The site on bacterial thioredoxin posed a mixed chemical problem. An exposed tryptophan and proline offered nonpolar surface, but around them lay charged side chains and loop backbone that needed polar partners, whether from water or from an antibody Fv.

The target sequence was: MIDVKDMDEYLGLIKSSKAVCALFTAQWCPDCQALKPIMPDLEEEYKEVCDFISLDRDAFIDLCQEKDIYGIPSFIVFQDGLELGRFVSKDAKTKAEIDAFLKKTLKI

The starting Fv was: VH: QVQLVQSGAEVKKPGSSVKVSCKASGGSISRQVISWVRQAPGQGLEWMGWILPFYDATNYAQKFQGRVIITADESSNTAYMELNSLKSEDTAVYYCAKARDPDDDDYDNETYFAFDIWGQGTMVTVSS VL: DIVLTQTPLSLPVSLGDQASISCRSSQSLLPYNAELFLHWYLQKPGQSPKLLIYKGSNRASGVPDRFSGSGSGTDFTLKISRVEAEDLGVYFCSQVQDDATVTFGAGTKLELK

Predicted starting complex, target first:
Amino acid sequence: MIDVKDMDEYLGLIKSSKAVCALFTAQWCPDCQALKPIMPDLEEEYKEVCDFISLDRDAFIDLCQEKDIYGIPSFIVFQDGLELGRFVSKDAKTKAEIDAFLKKTLKI
Amino acid sequence: QVQLVQSGAEVKKPGSSVKVSCKASGGSISRQVISWVRQAPGQGLEWMGWILPFYDATNYAQKFQGRVIITADESSNTAYMELNSLKSEDTAVYYCAKARDPDDDDYDNETYFAFDIWGQGTMVTVSS
Amino acid sequence: DIVLTQTPLSLPVSLGDQASISCRSSQSLLPYNAELFLHWYLQKPGQSPKLLIYKGSNRASGVPDRFSGSGSGTDFTLKISRVEAEDLGVYFCSQVQDDATVTFGAGTKLELK
């Protein structure tokens, strides 16, 4: 998973013709810590249809405000620079819920 | 309103283990960050670790890594802290604490570490 | 690791005095909004700690308005505009680190002269 460093990298990555799932996260966040062990399995399961990138919420706070990402961890799927779907909520997210979101959003 | 009630005082020998319970009422701990904090006599507060029961996810202070085990039983709404290989310097009052809930209108992850509800404390004495 | 340095360690006061307690972190967790992770507690003798101020300046439920928190970056202050007898005890600050661990300051004892 690519850790995005700045806005230029973000903008370049989301323009991919292959779908890109952006994870908004922070190291201090317990719910984000709880997702770390399951992310490798998700990346492997979806590797043929989706790449994964991560954005630090605090480094990208202006982007998060612009896109109304008010909680972490949160997911947005892009393709060709367009948002296909999002999973943004105050609730903790399970692997099963993330699987369901990805399948629905990627139409698989 | 959430309340945390801890198990009673314990006297232990060096080299043994202690397991302190923290039973919650008035709300579920499932999606709550529950921390354990200790205080040696006459000393300050020392954070030991947290559990997020829904994920069975834990994080421990480096000082206690390998000696502390924090668990939760969601069916009894109870968190536990087990400290192994006890030494006399582990003599302290042990607290469980719950982080403040996020506001409904704001997703306020930053409150995970604002401990607004504390147990009454459990004195653990380690002596020969 | 972040070290929280509280000053003074002991603050003798008379009732009605204004009191000011400092908490300085060895580094800022964030380049901005570090106060969001800085919290204050009061521990009265024989009691569990109680949350006073969270996220730098927000008073917890039931905390009188004579308590105020301020600061940013690495320097944070708790003020009591007029000390009352129930305010005596030990004040602790806390901050989260970038590995989701917590640290406390050593405490400031507010006590009568």

Binder residues carry H: or L: for the heavy or light chain, target residues have no prefix, and numbering is sequential along each chain. All structures and binding outcomes here were computed, not measured. Each design was built on, and compared with, the best so far, called the working design.

The H:D116A variant looked like a better binder than the starting Fv in the prediction. Neither residue at this CDR-H3 position made steady target contact, so the effect was presumably indirect. Elsewhere, H:R31 gained a salt bridge with E97, and the H:Y107 backbone hydrogen-bonded to K90. This became the working design.

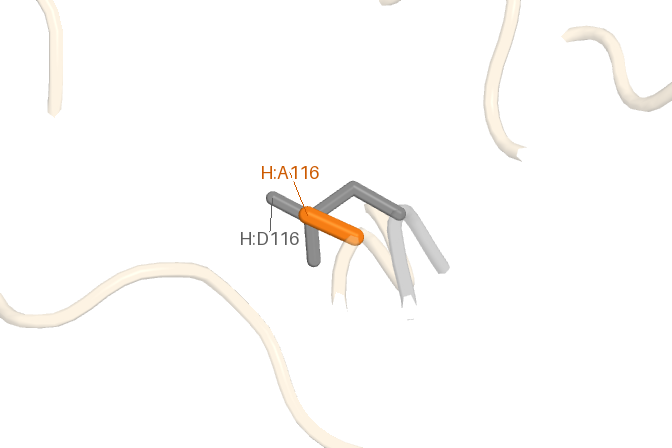
H:D116A, with the old side chain gray and the new one orange; target residues, blue in the close-ups, are too distant to appear here. Dashes in these pictures mark polar contacts in a single prediction; the text counts only contacts that most of the models share.

Predicted affinity following H:D105T+H:N109G fell sharply relative to the working design. In CDR-H3, position 105 had no steady contact either way, but H:N109 had rested against W28 and I72 and hydrogen-bonded to the backbones of I72 and K90. Glycine merely grazed W28, making those lost bonds the likelier cause.

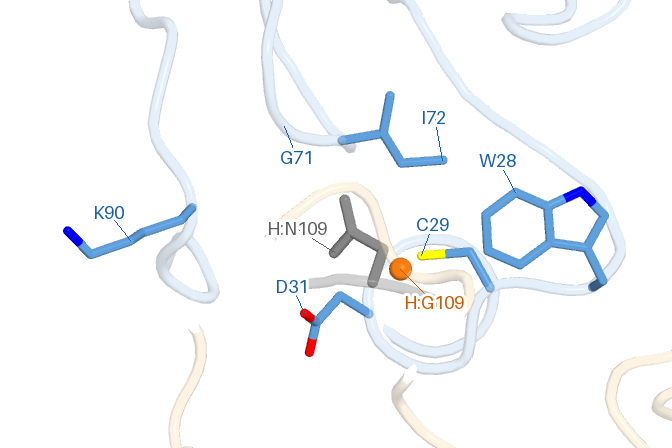
H:N109G with W28, I72 and K90.

H:Y107T+L:A100I probably impaired binding severely. Threonine in CDR-H3 lost the backbone bond to K90. Isoleucine in CDR-L3 added P30 to alanine's contacts with W28 and Q33, but H:W50 lost Q33 and H:A57 lost A34. The branched side chain may have crowded its neighbors, though either replacement could have been responsible.

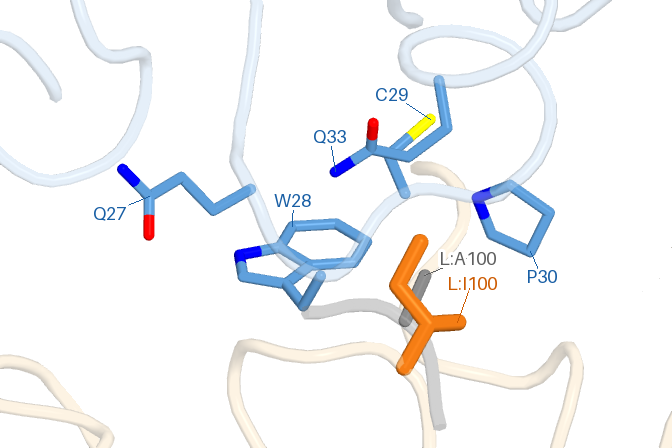
L:A100I with W28, P30 and Q33.

With H:Y55L+H:N109D applied, binding was presumably maintained. Leucine in CDR-H2 kept only T94 from tyrosine's broad set of contacts and gave up a hydrogen bond to the K93 backbone. Aspartate, similar in shape to asparagine, preserved the packing on W28 and I72 and the bond to I72, though not that to K90. The working design stayed unchanged.

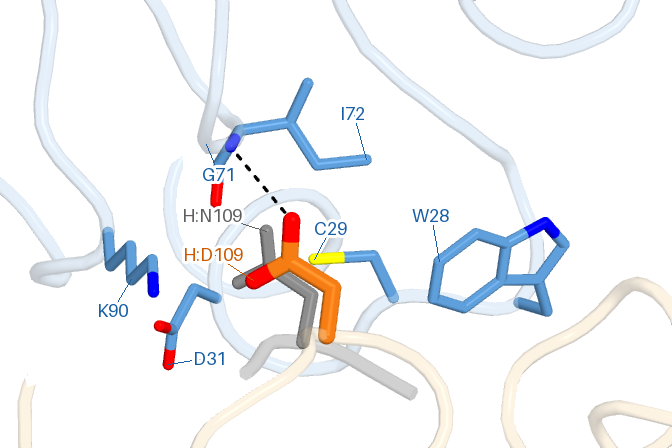
H:N109D with W28, I72 and K90.

Had H:N109Y+L:D99H been made, binding would probably have been badly compromised. Tyrosine lay against W28 and G71 but made neither of asparagine's hydrogen bonds. Histidine in CDR-L3 gained a backbone-to-backbone bond with Q27, apparently too little to compensate, and the salt bridge between H:R31 and E97 disappeared.

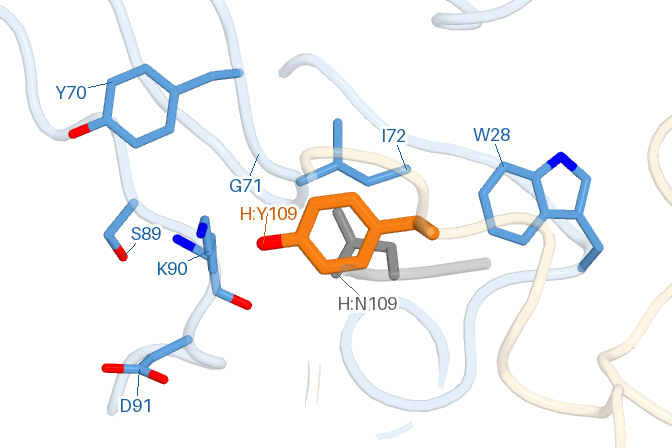
H:N109Y with W28, G71, I72 and K90.

The H:F113V+L:D99N variant was modelled as a worse binder than the working design. The CDR-H3 phenylalanine had covered P30, a favorable meeting of aromatic and proline rings, and valine had no steady contact. Position L:99 only brushed Q27 and Q33 before and after, which pointed to the missing ring.

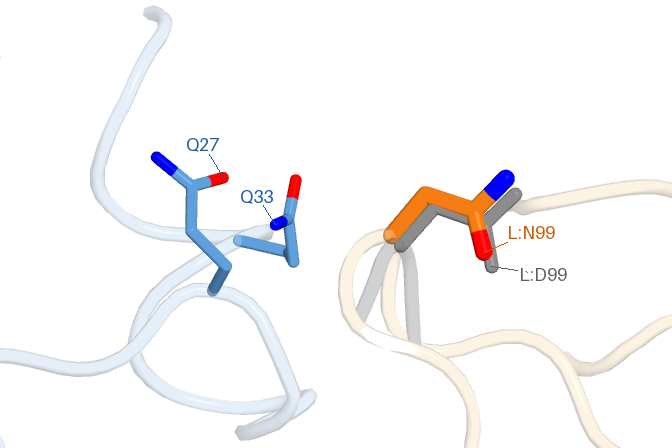
L:D99N with Q27 and Q33.

Computed affinity following H:R31Y+L:V96W decreased steeply. Tyrosine in CDR-H1 touched T94 but replaced neither arginine's salt bridge with E97 nor its hydrogen bond to the A92 backbone. Tryptophan in CDR-L3 met W28, as valine had, adding bulk without a new partner. Both may have contributed.

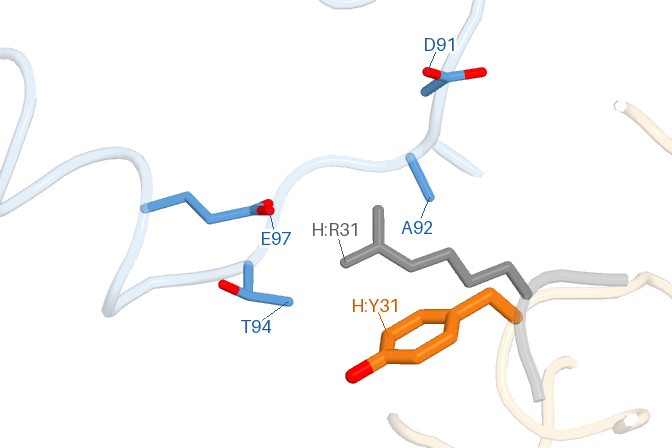
H:R31Y with A92, T94 and E97.

H:D108Y+L:Y32V probably made no real difference to binding. The CDR-H3 aspartate had hardly reached K90, whereas tyrosine spread over R57, I61, C64 and Y70. However, H:R31 lost its bonds to A92 and E97, possibly cancelling any gain. Position L:32, in CDR-L1, had no steady contact in either form. The pair was not kept.

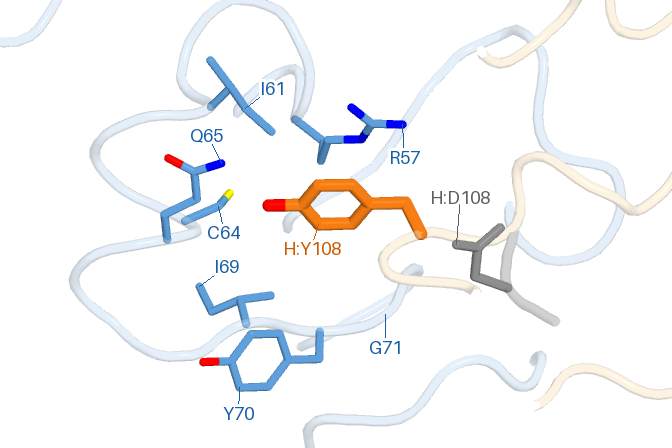
H:D108Y with R57, I61, C64 and Y70, the old binder overlaid on the new pose.

With H:Y55L+H:D103G applied, binding was presumably enhanced, and both replacements entered the working design. Leucine again kept only T94, position 103 in CDR-H3 made no steady contact, and L:A100 gained a backbone bond with Q27. These contacts hardly explained the improvement. Glycine may have relaxed the acidic loop, but neither replacement was tested alone.

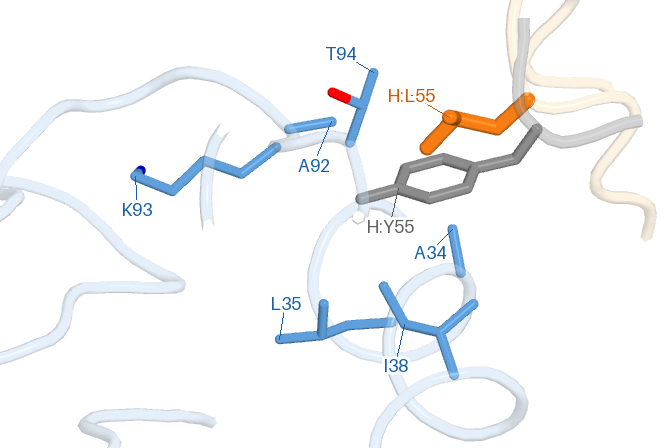
H:Y55L with A34, L35, A92, K93 and T94.

Had H:L52Q+H:F54A been made, binding would probably have improved, so this CDR-H2 pair was carried forward. Leucine had only skimmed D31, A34 and A92, while glutamine hydrogen-bonded to D31, its amide a more natural partner for a carboxylate. Alanine surrendered most of phenylalanine's contact with A92 and T94, suggesting that the ring was dispensable in this combination.

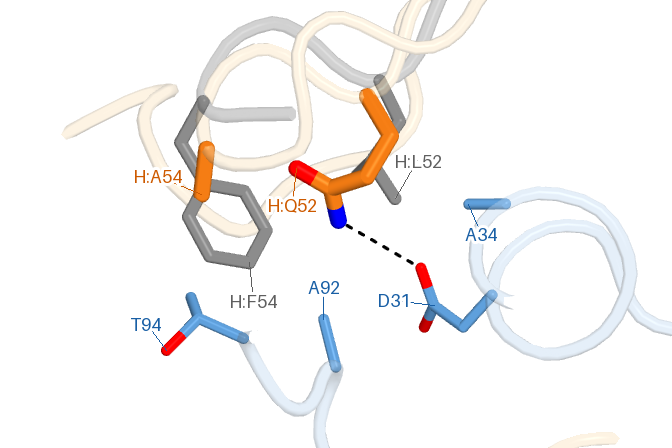
H:L52Q+H:F54A with D31, A34, A92 and T94.

The H:N109Y+L:L30R variant looked like a far worse binder in the prediction. Arginine in CDR-L1 turned leucine's contact with D58 into a salt bridge and also reached W28. Yet tyrosine, although touching W28 and I72, again lacked both bonds to the target backbone, and H:Q52 lost its bond to D31. Packing seemed a poor substitute for those hydrogen bonds.

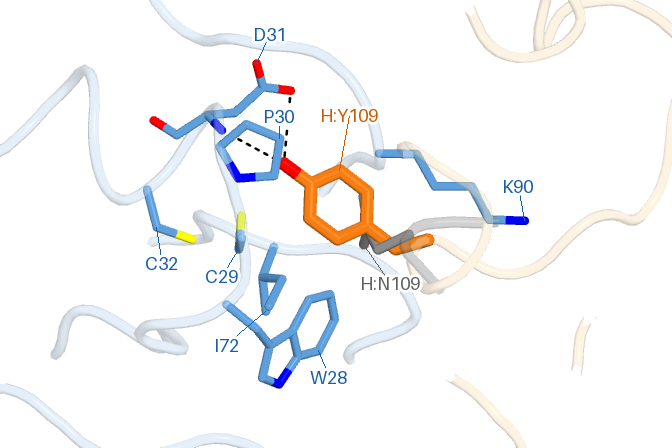
H:N109Y with W28, D31, I72 and K90.

Predicted affinity following H:Y107D+L:V96F decreased. Aspartate retained the backbone bond to K90 but lost tyrosine's packing against that lysine, and formed no salt bridge. Phenylalanine contacted W28, as valine already had. The contacts did not settle which replacement was costly.

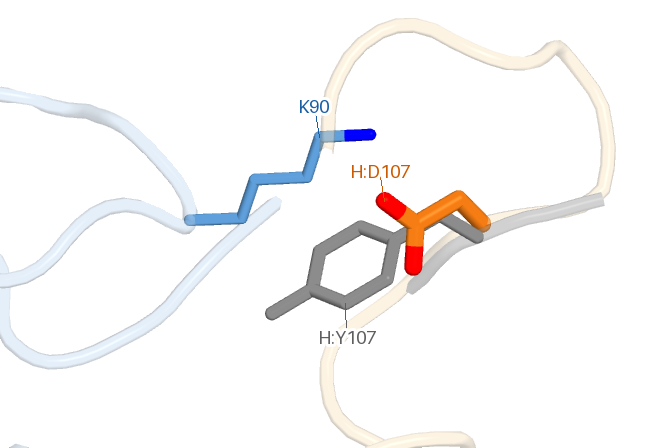
H:Y107D with K90.

H:Y107E probably left binding about the same and was not adopted. Glutamate also kept the backbone bond and lost the packing on K90. This single replacement suggested that the ring was unnecessary, and shifted suspicion in the previous design toward L:V96F, although aspartate and glutamate need not behave alike.

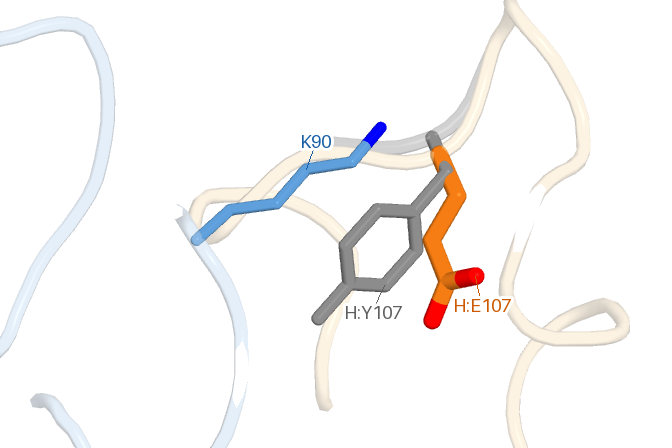
H:Y107E with K90.

With H:D108W+L:V96Y applied, binding was presumably reduced. Tryptophan covered R57, I61, C64, Q65, I69 and Y70, far more than aspartate had, but H:Y107 lost its hold on K90. Tyrosine at L:96 still met only W28. Every design with an aromatic residue there had now fared worse, hinting at limited room, though each carried a second replacement.

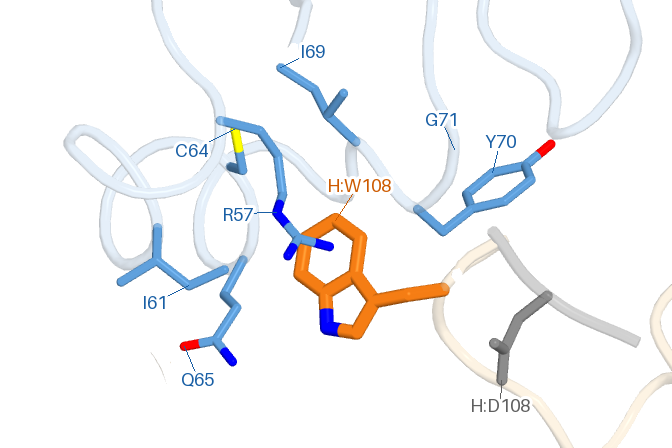
H:D108W with R57, I61, C64, Q65, I69 and Y70, the old binder overlaid on the new pose.

Had L:D98N+L:D99G been made, binding would probably have been largely unaffected. Both CDR-L3 aspartates had sat at the fringe of the site. Asparagine hydrogen-bonded to Q27 and glycine added a backbone bond to it, while L:A100 traded W28 for P30. Such bonds may merely have replaced ones to water, and the pair was set aside.

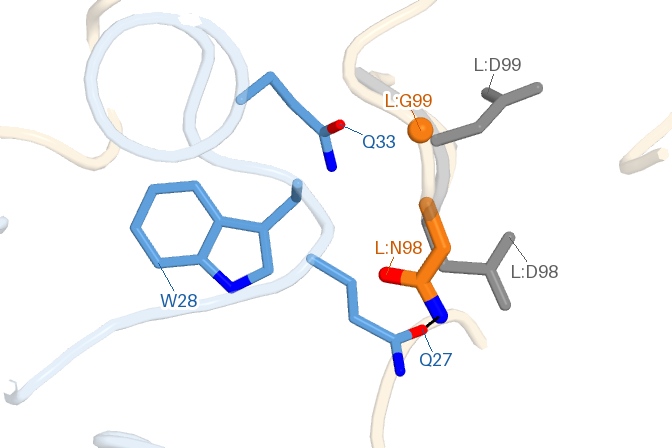
L:D98N+L:D99G with Q27, W28 and Q33.

The H:A57L+L:Q97I variant was modelled as a much worse binder. In CDR-H2, leucine extended alanine's contact with A34 to Q33, while H:W50 lost Q33, possibly through crowding. Position L:97 in CDR-L3 scarcely met W28 either way, though isoleucine could have disturbed the loop.

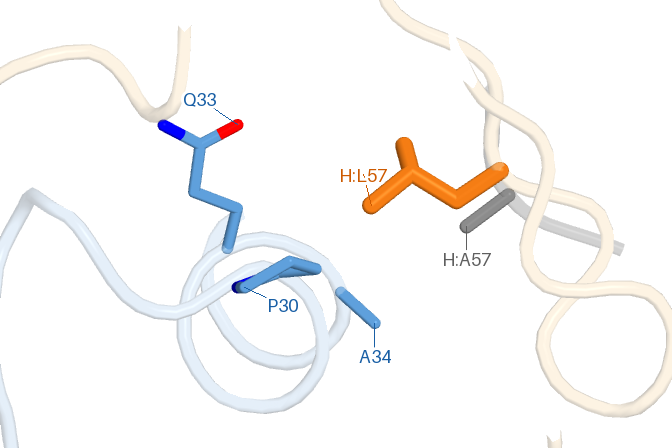
H:A57L with P30, Q33 and A34.

The best design overall was H:L52Q+H:F54A+H:Y55L+H:D103G+H:D116A, predicted to bind far better than the starting Fv, with a confidently modelled interface.

Its sequence was: VH: QVQLVQSGAEVKKPGSSVKVSCKASGGSISRQVISWVRQAPGQGLEWMGWIQPALDATNYAQKFQGRVIITADESSNTAYMELNSLKSEDTAVYYCAKARDPGDDDYDNETYFAFAIWGQGTMVTVSS VL: DIVLTQTPLSLPVSLGDQASISCRSSQSLLPYNAELFLHWYLQKPGQSPKLLIYKGSNRASGVPDRFSGSGSGTDFTLKISRVEAEDLGVYFCSQVQDDATVTFGAGTKLELK

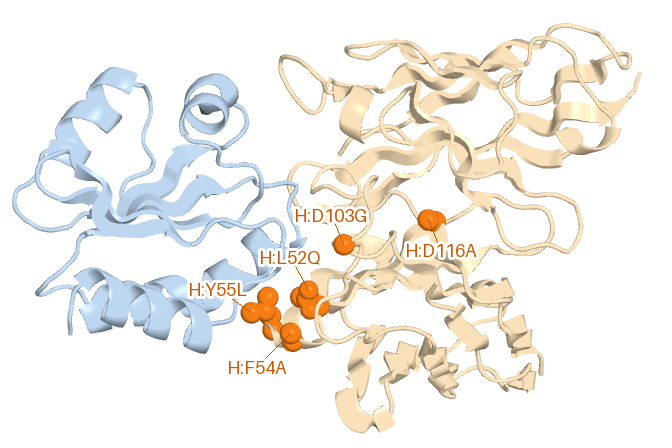
The final complex, with the target pale blue, the binder pale orange and the replaced side chains as orange spheres.

The predictions favored nonpolar cover for W28 and P30, supplied by aromatic residues at H:50, H:112, H:113 and L:37 and small ones at H:33, L:96 and L:100. Around this center they favored well-placed polar groups: asparagine or possibly aspartate at H:109 for the I72 backbone, glutamine at H:52 and tyrosine at H:112 for D31, arginine at H:31 for E97, and glutamate at H:110 for R57. At H:107, the backbone bond to K90 seemed to matter more than the ring, and CDR-H3 appeared better off without the noncontacting aspartates at H:103 and H:116.

They disfavored glycine or tyrosine at H:109, losing H:R31 or H:F113, and added bulk at H:57, L:96 or L:100, although these warnings all came from paired replacements. Designs with extra contacts to Q27, or to the patch around I61 and Y70, brought no reliable predicted gain.